# Side-chain replacements in a minibinder against a PemK/MazF family toxin

The starting design is an 89-residue minibinder that lays its fourth strand alongside a strand of its target, while its first helix and a loop cover a neighbouring nonpolar patch. The target is a PemK/MazF family toxin from a type II toxin-antitoxin system of the DPANN group.

Target sequence: MMYSKGDIVIIEFPFSNLTNAKKRPMLVIAERGDDIIGCAITSNLDTDGFLIDDFEEGSLPLKSKVKYWQIHTFLKSLVLKKIARMSKKSYKELVSKIDELISK

Starting binder sequence: MKTIKERIFEDFEEALKSVIEILEDLGINVKGKYPSDLSGSKKPRFKLSSKGIADLTFEAEEGVEITLRLVYNKKKRLVSKSITLKKIN

Here is the predicted structure of the unmutated complex.
């Protein structure tokens, strides 16, 4: 399955012992071969993050933020499903936040 | 013959290169802000847990602390790579 920037997917994140796997929402930034690159999404609104408030497709069950200071690469085989997609406007704003953190 | 630590550090370098490529694809200028390999890293701190998590933390020249995290599964296969950025000042 192909994934595009702005997609929101559910990933089964394995813990080291594999008996405590946890499903987590992730924002996709890129797909590179067997890898998905993205940022974790949290429903903890007390932390810093980019609030997701505008969707092109689907939705999230809880108000959530993108942890844009942490970029992950996961095997594509860990993706369970696509559940939503950020609007193009919100995605561009997210990229600006990453650029501000790195460039300034 | 490579040791386990040498293999983990190769994975750290690959993770750094991968993230730099993604940042450049996003149009973010990273030239001269991050080391091209780990030999130029400042104040490196390495941690390996029994849970299969390896962390390497170092300072980039722009006053940004970087943590590279590798997650290995029970079969010692790399399943996750991440970079975390934190402003120092």
């Amino acid at each position: 399955m192909m994934y595009s920037k702005g997609d929101i997917v559910i990933i089964e994140f394995p813990f080291s012992n594999l008996t405590n796997a946890k499903k987590r929402p992730m924002l996709v930034i890129a797909e590179r071969g067997d890898d998905i690159i993205g940022c974790a999404i949290t429903s903890n609104l007390d932390t810093d993050g980019f609030l997701i408030d505008d969707f092109e497709e689907g939705s999230l069950p809880l108000k959530s933020k993108v942890k844009y200071w942490q970029i992950h690469t996961f095997l594509k085989s860990l993706v369970l499903k696509k559940i939503a997609r950020m609007s193009k406007k919100s995605y561009k704003e997210l990229v600006s936040k990453i650029d501000e953190l790195i460039s300034k | 013959m490579k040791t386990i630590k040498e293999r983990i550090f190769e994975d750290f370098e690959e993770a750094l290169k991968s993230v730099i490529e993604i940042l450049e694809d996003l149009g973010i200028n990273v030239k001269g802000k991050y080391p091209s390999d780990l030999s130029g890293s400042k104040k490196p701190r390495f941690k390996l847990s029994s849970k299969g998590i390896a962390d390497l933390t170092f300072e980039a020249e722009e006053g940004v602390e970087i943590t590279l995290r590798l997650v290995y599964n029970k079969k010692k296969r790399l399943v996750s790579k991440s970079i975390t950025l934190k402003k120092i000042n």

The binder's Lys81, Ile83 and Leu85 form backbone hydrogen bonds with the target's Thr73, Ile71 and Trp69, respectively. All structures and binding changes here come from computation, with nothing measured at the bench. Each design makes one replacement in the template, meaning the best design so far.

## Design 1: I28R

Problem: Would I28R be expected to make this binder worse or better at binding the target?

Solution: Worse, by prediction. The binder's loop residue Ile28 rests against Ile98, Asp99 and Ile102 on a target helix. With arginine, the complex cannot be modelled reliably. A charged group probably suits this largely nonpolar spot poorly, even with Asp99 nearby. The template keeps Ile28.

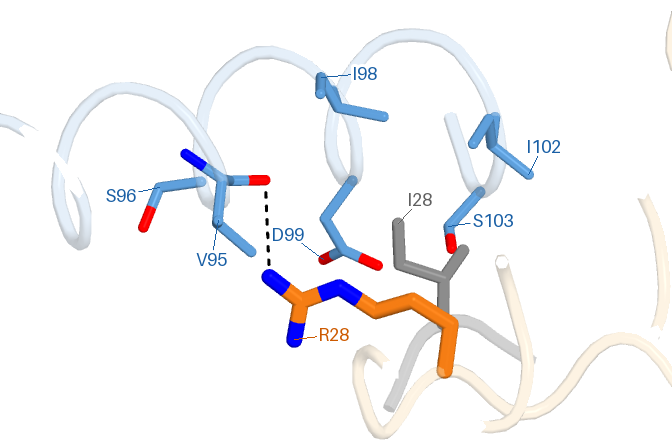
I28R near the target's Ile98, Asp99 and Ile102, with the old side chain gray, the new one orange and target residues blue. Throughout, dashed lines are the polar contacts of just the one model drawn; the text follows the consensus of the predictions, so the two can differ.

## Design 2: S80L

Problem: Is S80L positive, negative or null for predicted affinity?

Solution: Strongly negative, most likely. Ser80, on the binder's fourth strand, lies against the target's Phe74. The leucine variant has no dependable placement, so it is only an inference that the extra bulk crowds the paired strands. Serine stays.

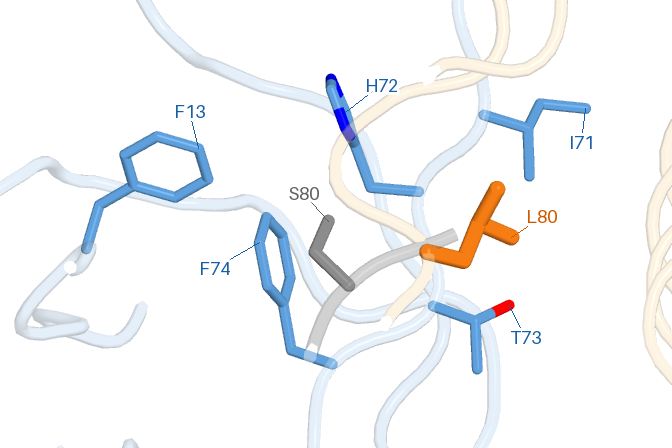
S80L, laid onto the template's pose, near the target's Phe13, His72 and Phe74.

## Design 3: K87D

Problem: Should the K87D variant bind the target worse than the template?

Solution: Yes, it is predicted to bind worse. Lys87, on the binder's fourth strand, touches the target's Leu101 and donates a hydrogen bond to the backbone of Lys104. Aspartate is shorter and cannot donate that bond, which may be why the variant's position becomes uncertain. The replacement is dropped.

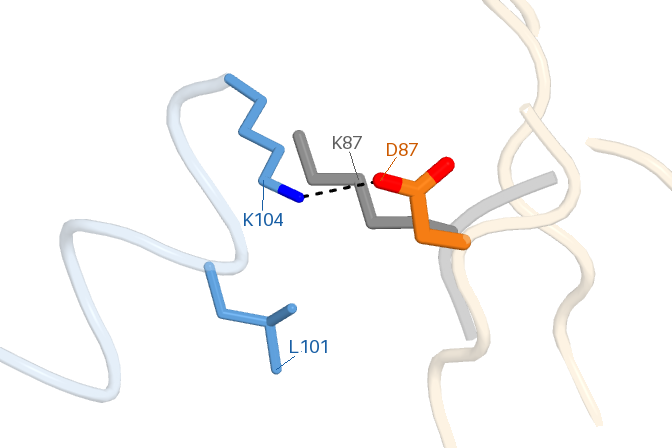
K87D beside the target's Leu101 and Lys104.

## Design 4: Y34K

Problem: Hypothetically, would Y34K weaken binding or strengthen it?

Solution: It is expected to weaken it greatly. The binder's loop residue Tyr34 leans on the target's Ile102, and the lysine variant gives no trustworthy complex. A flexible, charged side chain is presumably a poor cover for isoleucine. The template is unchanged.

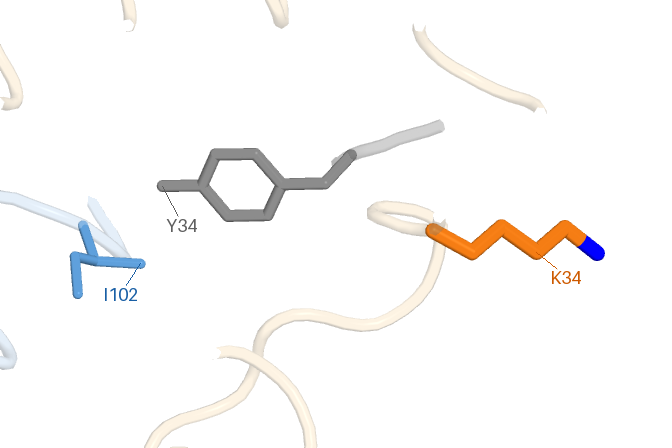
Y34K, superimposed on the template's pose, with the target's Ile102.

## Design 5: I83G

Problem: How does I83G rate for affinity: positive, negative or null?

Solution: Negative, as computed. The binder's Ile83 meets the target's Ile71 through both backbone pairing and side-chain packing. With glycine, the binding geometry is unresolved. Glycine has no side chain to pack and makes strands more flexible, and either effect could contribute. Ile83 is retained.

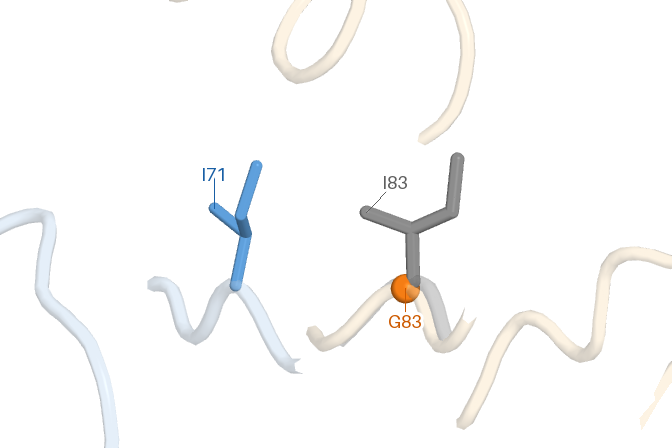
I83G opposite the target's Ile71.

## Design 6: L26W

Problem: Is the L26W variant expected to bind less well than the template?

Solution: Yes, its predicted binding is weaker. Leu26, on the binder's first helix, nestles against the target's Ile29 and Val95. Tryptophan is also hydrophobic, yet yields no convincing arrangement, suggesting that its double ring is too large for the space. Leucine remains.

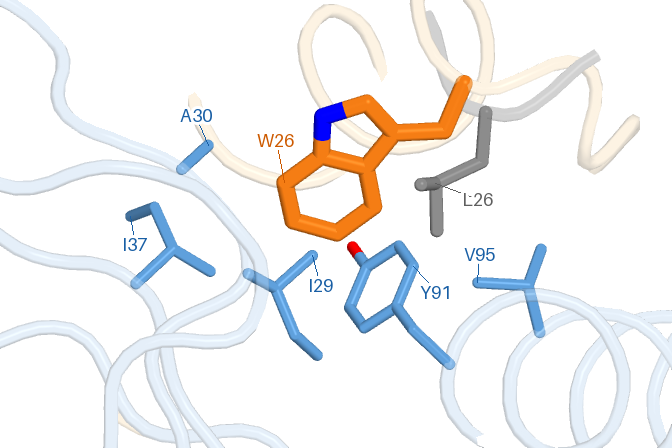
L26W among the target's Ile29, Ile37, Tyr91 and Val95.

## Design 7: K87R

Problem: Would K87R make for worse or better modelled binding?

Solution: Better, in the prediction. The binder's Lys87 touches the target's Leu101 and bonds to the backbone of Lys104. Arg87 hydrogen-bonds to the backbones of both and rests against Lys104. Its broad guanidinium group seems well suited to bridging the carbonyl oxygens exposed where a helix ends. This design becomes the template.

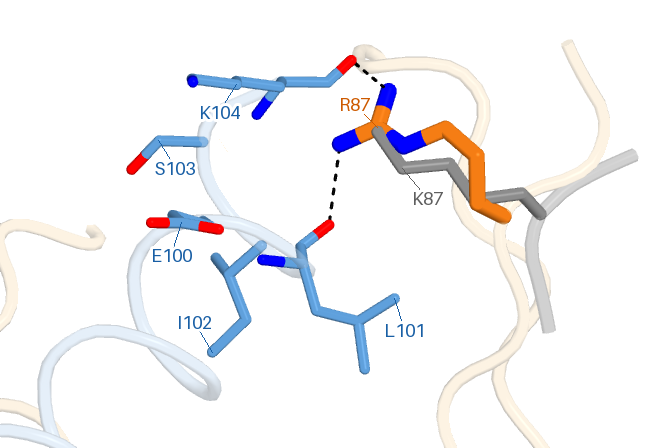
K87R with the target's residues Glu100 through Lys104.

## Design 8: I28Y

Problem: Does I28Y count as positive, negative or null for affinity?

Solution: Negative, and by a large predicted margin. In this template, the binder's Ile28 contacts the target's Val95, Ile98, Asp99 and Ile102. The tyrosine variant cannot be positioned with confidence; its long, rigid ring may not fit against the helix. It is set aside.

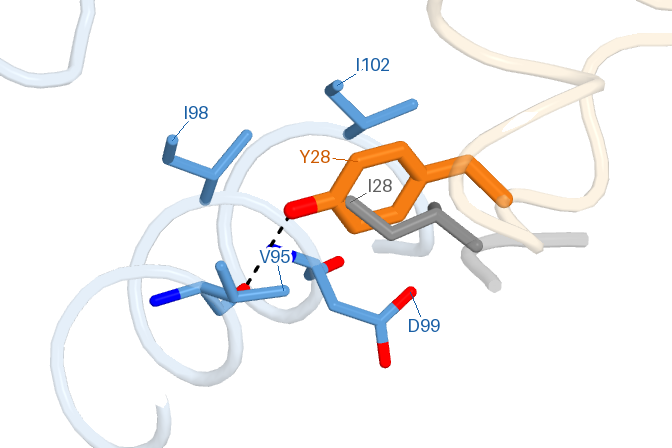
I28Y facing the target's Val95, Ile98, Asp99 and Ile102.

## Design 9: I28H

Problem: Should I28H leave the binder with a weaker hold than the template has?

Solution: Yes, a weaker hold is predicted. The binder's His28 hydrogen-bonds to the target's Asp99 and still touches it and Ile102, but gives up isoleucine's contacts with Val95 and Ile98. The binder's Leu26 also loses touch with Val95. The polar bond apparently fails to repay the lost nonpolar packing, and Ile28 stays.

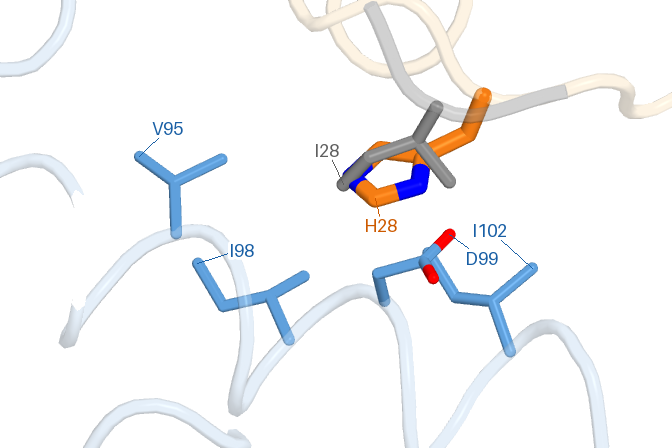
I28H alongside the target's Val95, Ile98, Asp99 and Ile102.

## Design 10: K81R

Problem: In principle, would K81R hurt binding or help it?

Solution: Neither, according to the prediction. On the binder's fourth strand, Arg81 keeps lysine's backbone bond and packing with the target's Thr73, and adds a salt bridge to the target's Asp35. Such ion pairs compete with water, which may explain why this one brings no clear gain. The template keeps Lys81.

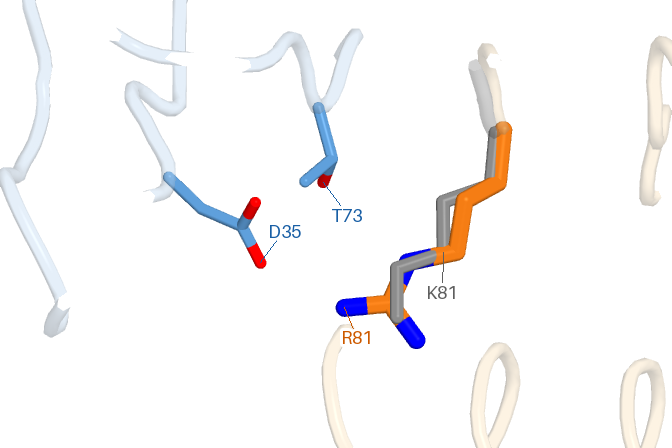
K81R with the target's Asp35 and Thr73.

## Design 11: D25P

Problem: Is the likely effect of D25P on affinity positive, negative or null?

Solution: Sharply negative, as modelled. Asp25, in the binder's first helix, forms a salt bridge with the target's Arg32. No reliable complex emerges with proline, which removes the charge and tends to disrupt helices. This design cannot separate those possible causes, and it is not carried forward.

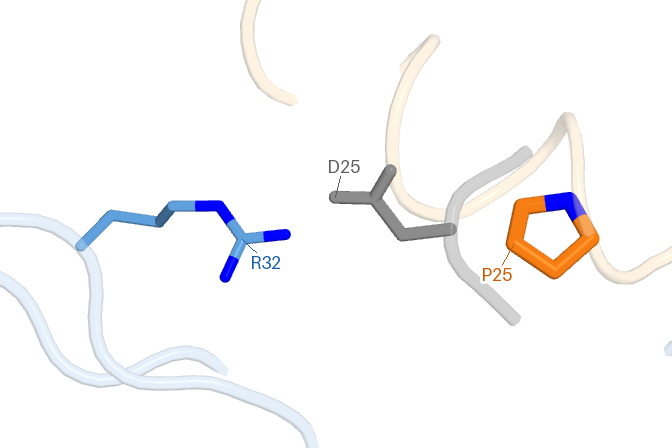
D25P, overlaid on the template's pose, near the target's Arg32.

## Design 12: I28L

Problem: Should we expect the I28L variant to bind worse than the template?

Solution: No, predicted binding is about the same. The binder's Leu28 keeps the contacts with the target's Ile98, Asp99 and Ile102 but loses Val95, while the binder's Ser80 picks up the target's Phe13. An aliphatic side chain of similar size appears to serve equally well. The template still carries Ile28.

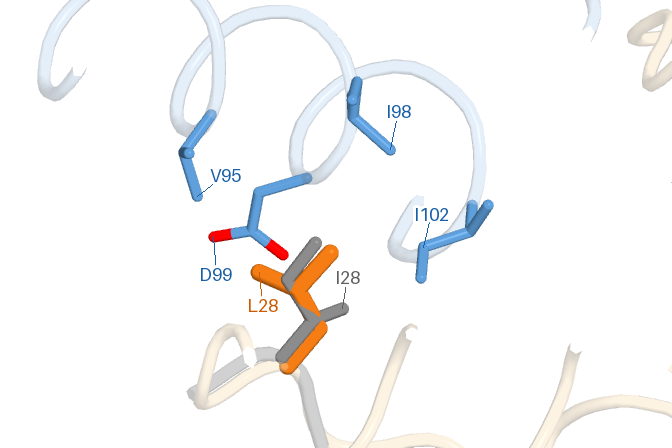
I28L next to the target's Val95, Ile98, Asp99 and Ile102.

## Design 13: R87F

Problem: Hypothetically, does R87F give a worse binder or a better one?

Solution: A far worse one, by prediction. The binder's Arg87 hydrogen-bonds to the target backbone at Leu101 and Lys104. The phenylalanine variant finds no well-defined placement, plausibly because its ring offers those carbonyls no donor. Arginine is kept.

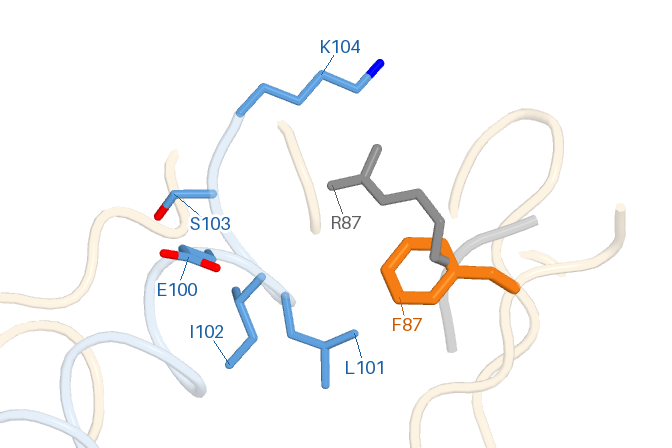
R87F near the target's stretch from Glu100 to Lys104.

## Design 14: S82A

Problem: Would you rate S82A as positive, negative or null for predicted affinity?

Solution: Null, most likely. Ser82, on the binder's fourth strand, sits against the target's His72, and alanine does the same. The serine hydroxyl therefore seems to contribute little. The template stays as it is.

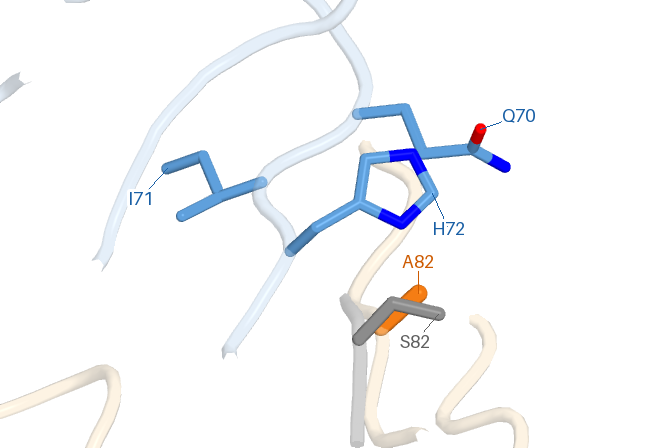
S82A across from the target's Gln70, Ile71 and His72.

## Design 15: Y34R

Problem: Is the Y34R variant likely to bind worse than the template?

Solution: Yes, its computed binding is worse. Where the binder's Tyr34 covers the target's Ile102, Arg34 makes no lasting contact with the target. As with lysine, a charged side chain seems a poor partner for this nonpolar surface. The replacement is not adopted.

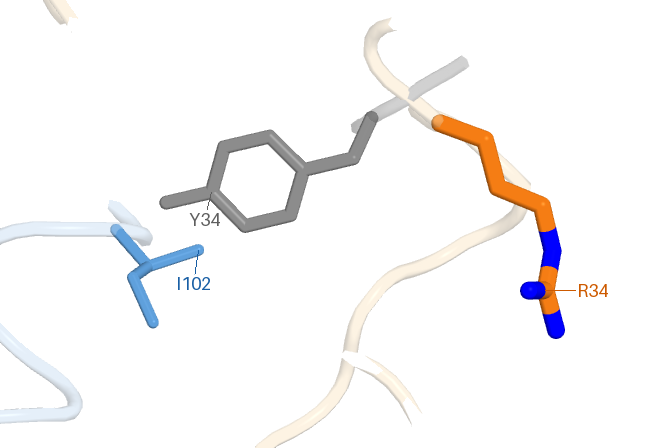
Y34R with the target's Ile102.

## Design 16: Y34I

Problem: Would Y34I be expected to loosen binding or tighten it?

Solution: It is predicted to tighten it greatly. The binder's Ile34 lies against the target's Ile102 just as tyrosine does, so the contacts alone do not explain the gain. A compact, wholly nonpolar side chain may fit more snugly or settle the loop. This design, K87R/Y34I, becomes the template.

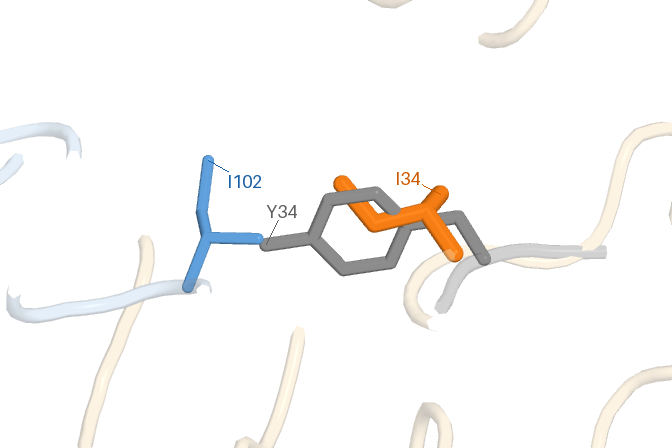
Y34I beside the target's Ile102.

## Design 17: V19Y

Problem: Is V19Y positive, negative or null for affinity?

Solution: Positive, as predicted. Val19, in the binder's first helix, has no consistent contact with the target. Tyr19 reaches across to touch the target's Ile71, hydrogen-bonds to the backbones of Ile71 and Thr73, and bonds to the Thr73 side chain too. The ring probably spans a gap that valine cannot, delivering its hydroxyl to polar partners. The replacement is kept.

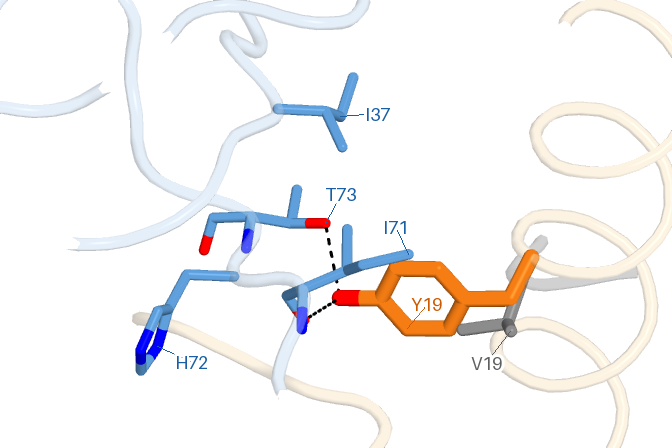
V19Y near the target's Ile37, Ile71, His72 and Thr73.

## The resulting design

The best design overall is V19Y/Y34I/K87R. It is predicted to bind far better than the starting design, and its interface is modelled with confidence.

Final binder sequence: MKTIKERIFEDFEEALKSYIEILEDLGINVKGKIPSDLSGSKKPRFKLSSKGIADLTFEAEEGVEITLRLVYNKKKRLVSKSITLKRIN

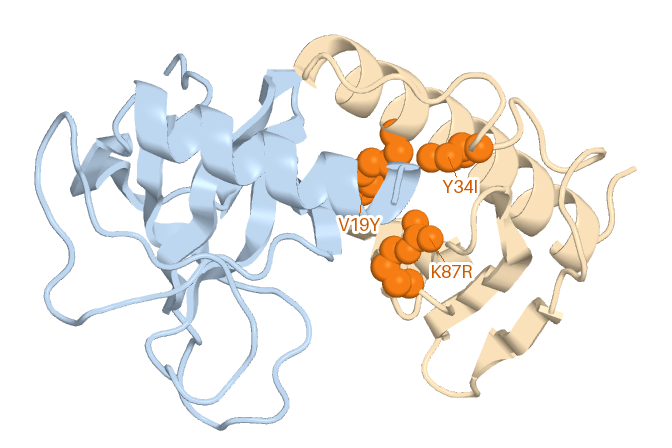
The whole final complex, with the target pale blue, the binder pale orange and the V19Y/Y34I/K87R side chains as orange spheres.

## What this target wants from a binder

The predictions favor a binder strand paired with the target from Trp69 to Thr73, through binder positions 81, 83 and 85. Along it, they favor isoleucine over glycine at 83 and a small serine at 80, while accepting lysine or arginine at 81 and serine or alanine at 82. A tyrosine at binder position 19 adds packing and hydrogen bonds to the same target strand.

Against the target helix bearing Val95, Ile98 and Ile102, they favor medium-sized aliphatic side chains on the binder: leucine at 26, isoleucine or leucine at 28, and isoleucine at 34. Around that patch, they favor the binder's Asp25 opposite the target's Arg32, and a long hydrogen-bond donor at binder position 87, with arginine the best of those tried.

The choices to avoid in the binder, as modelled, are charge at 28 or 34, aromatic rings at 26 or 28, leucine's bulk at 80, glycine at 83, proline at 25, and side chains at 87 that cannot donate a hydrogen bond.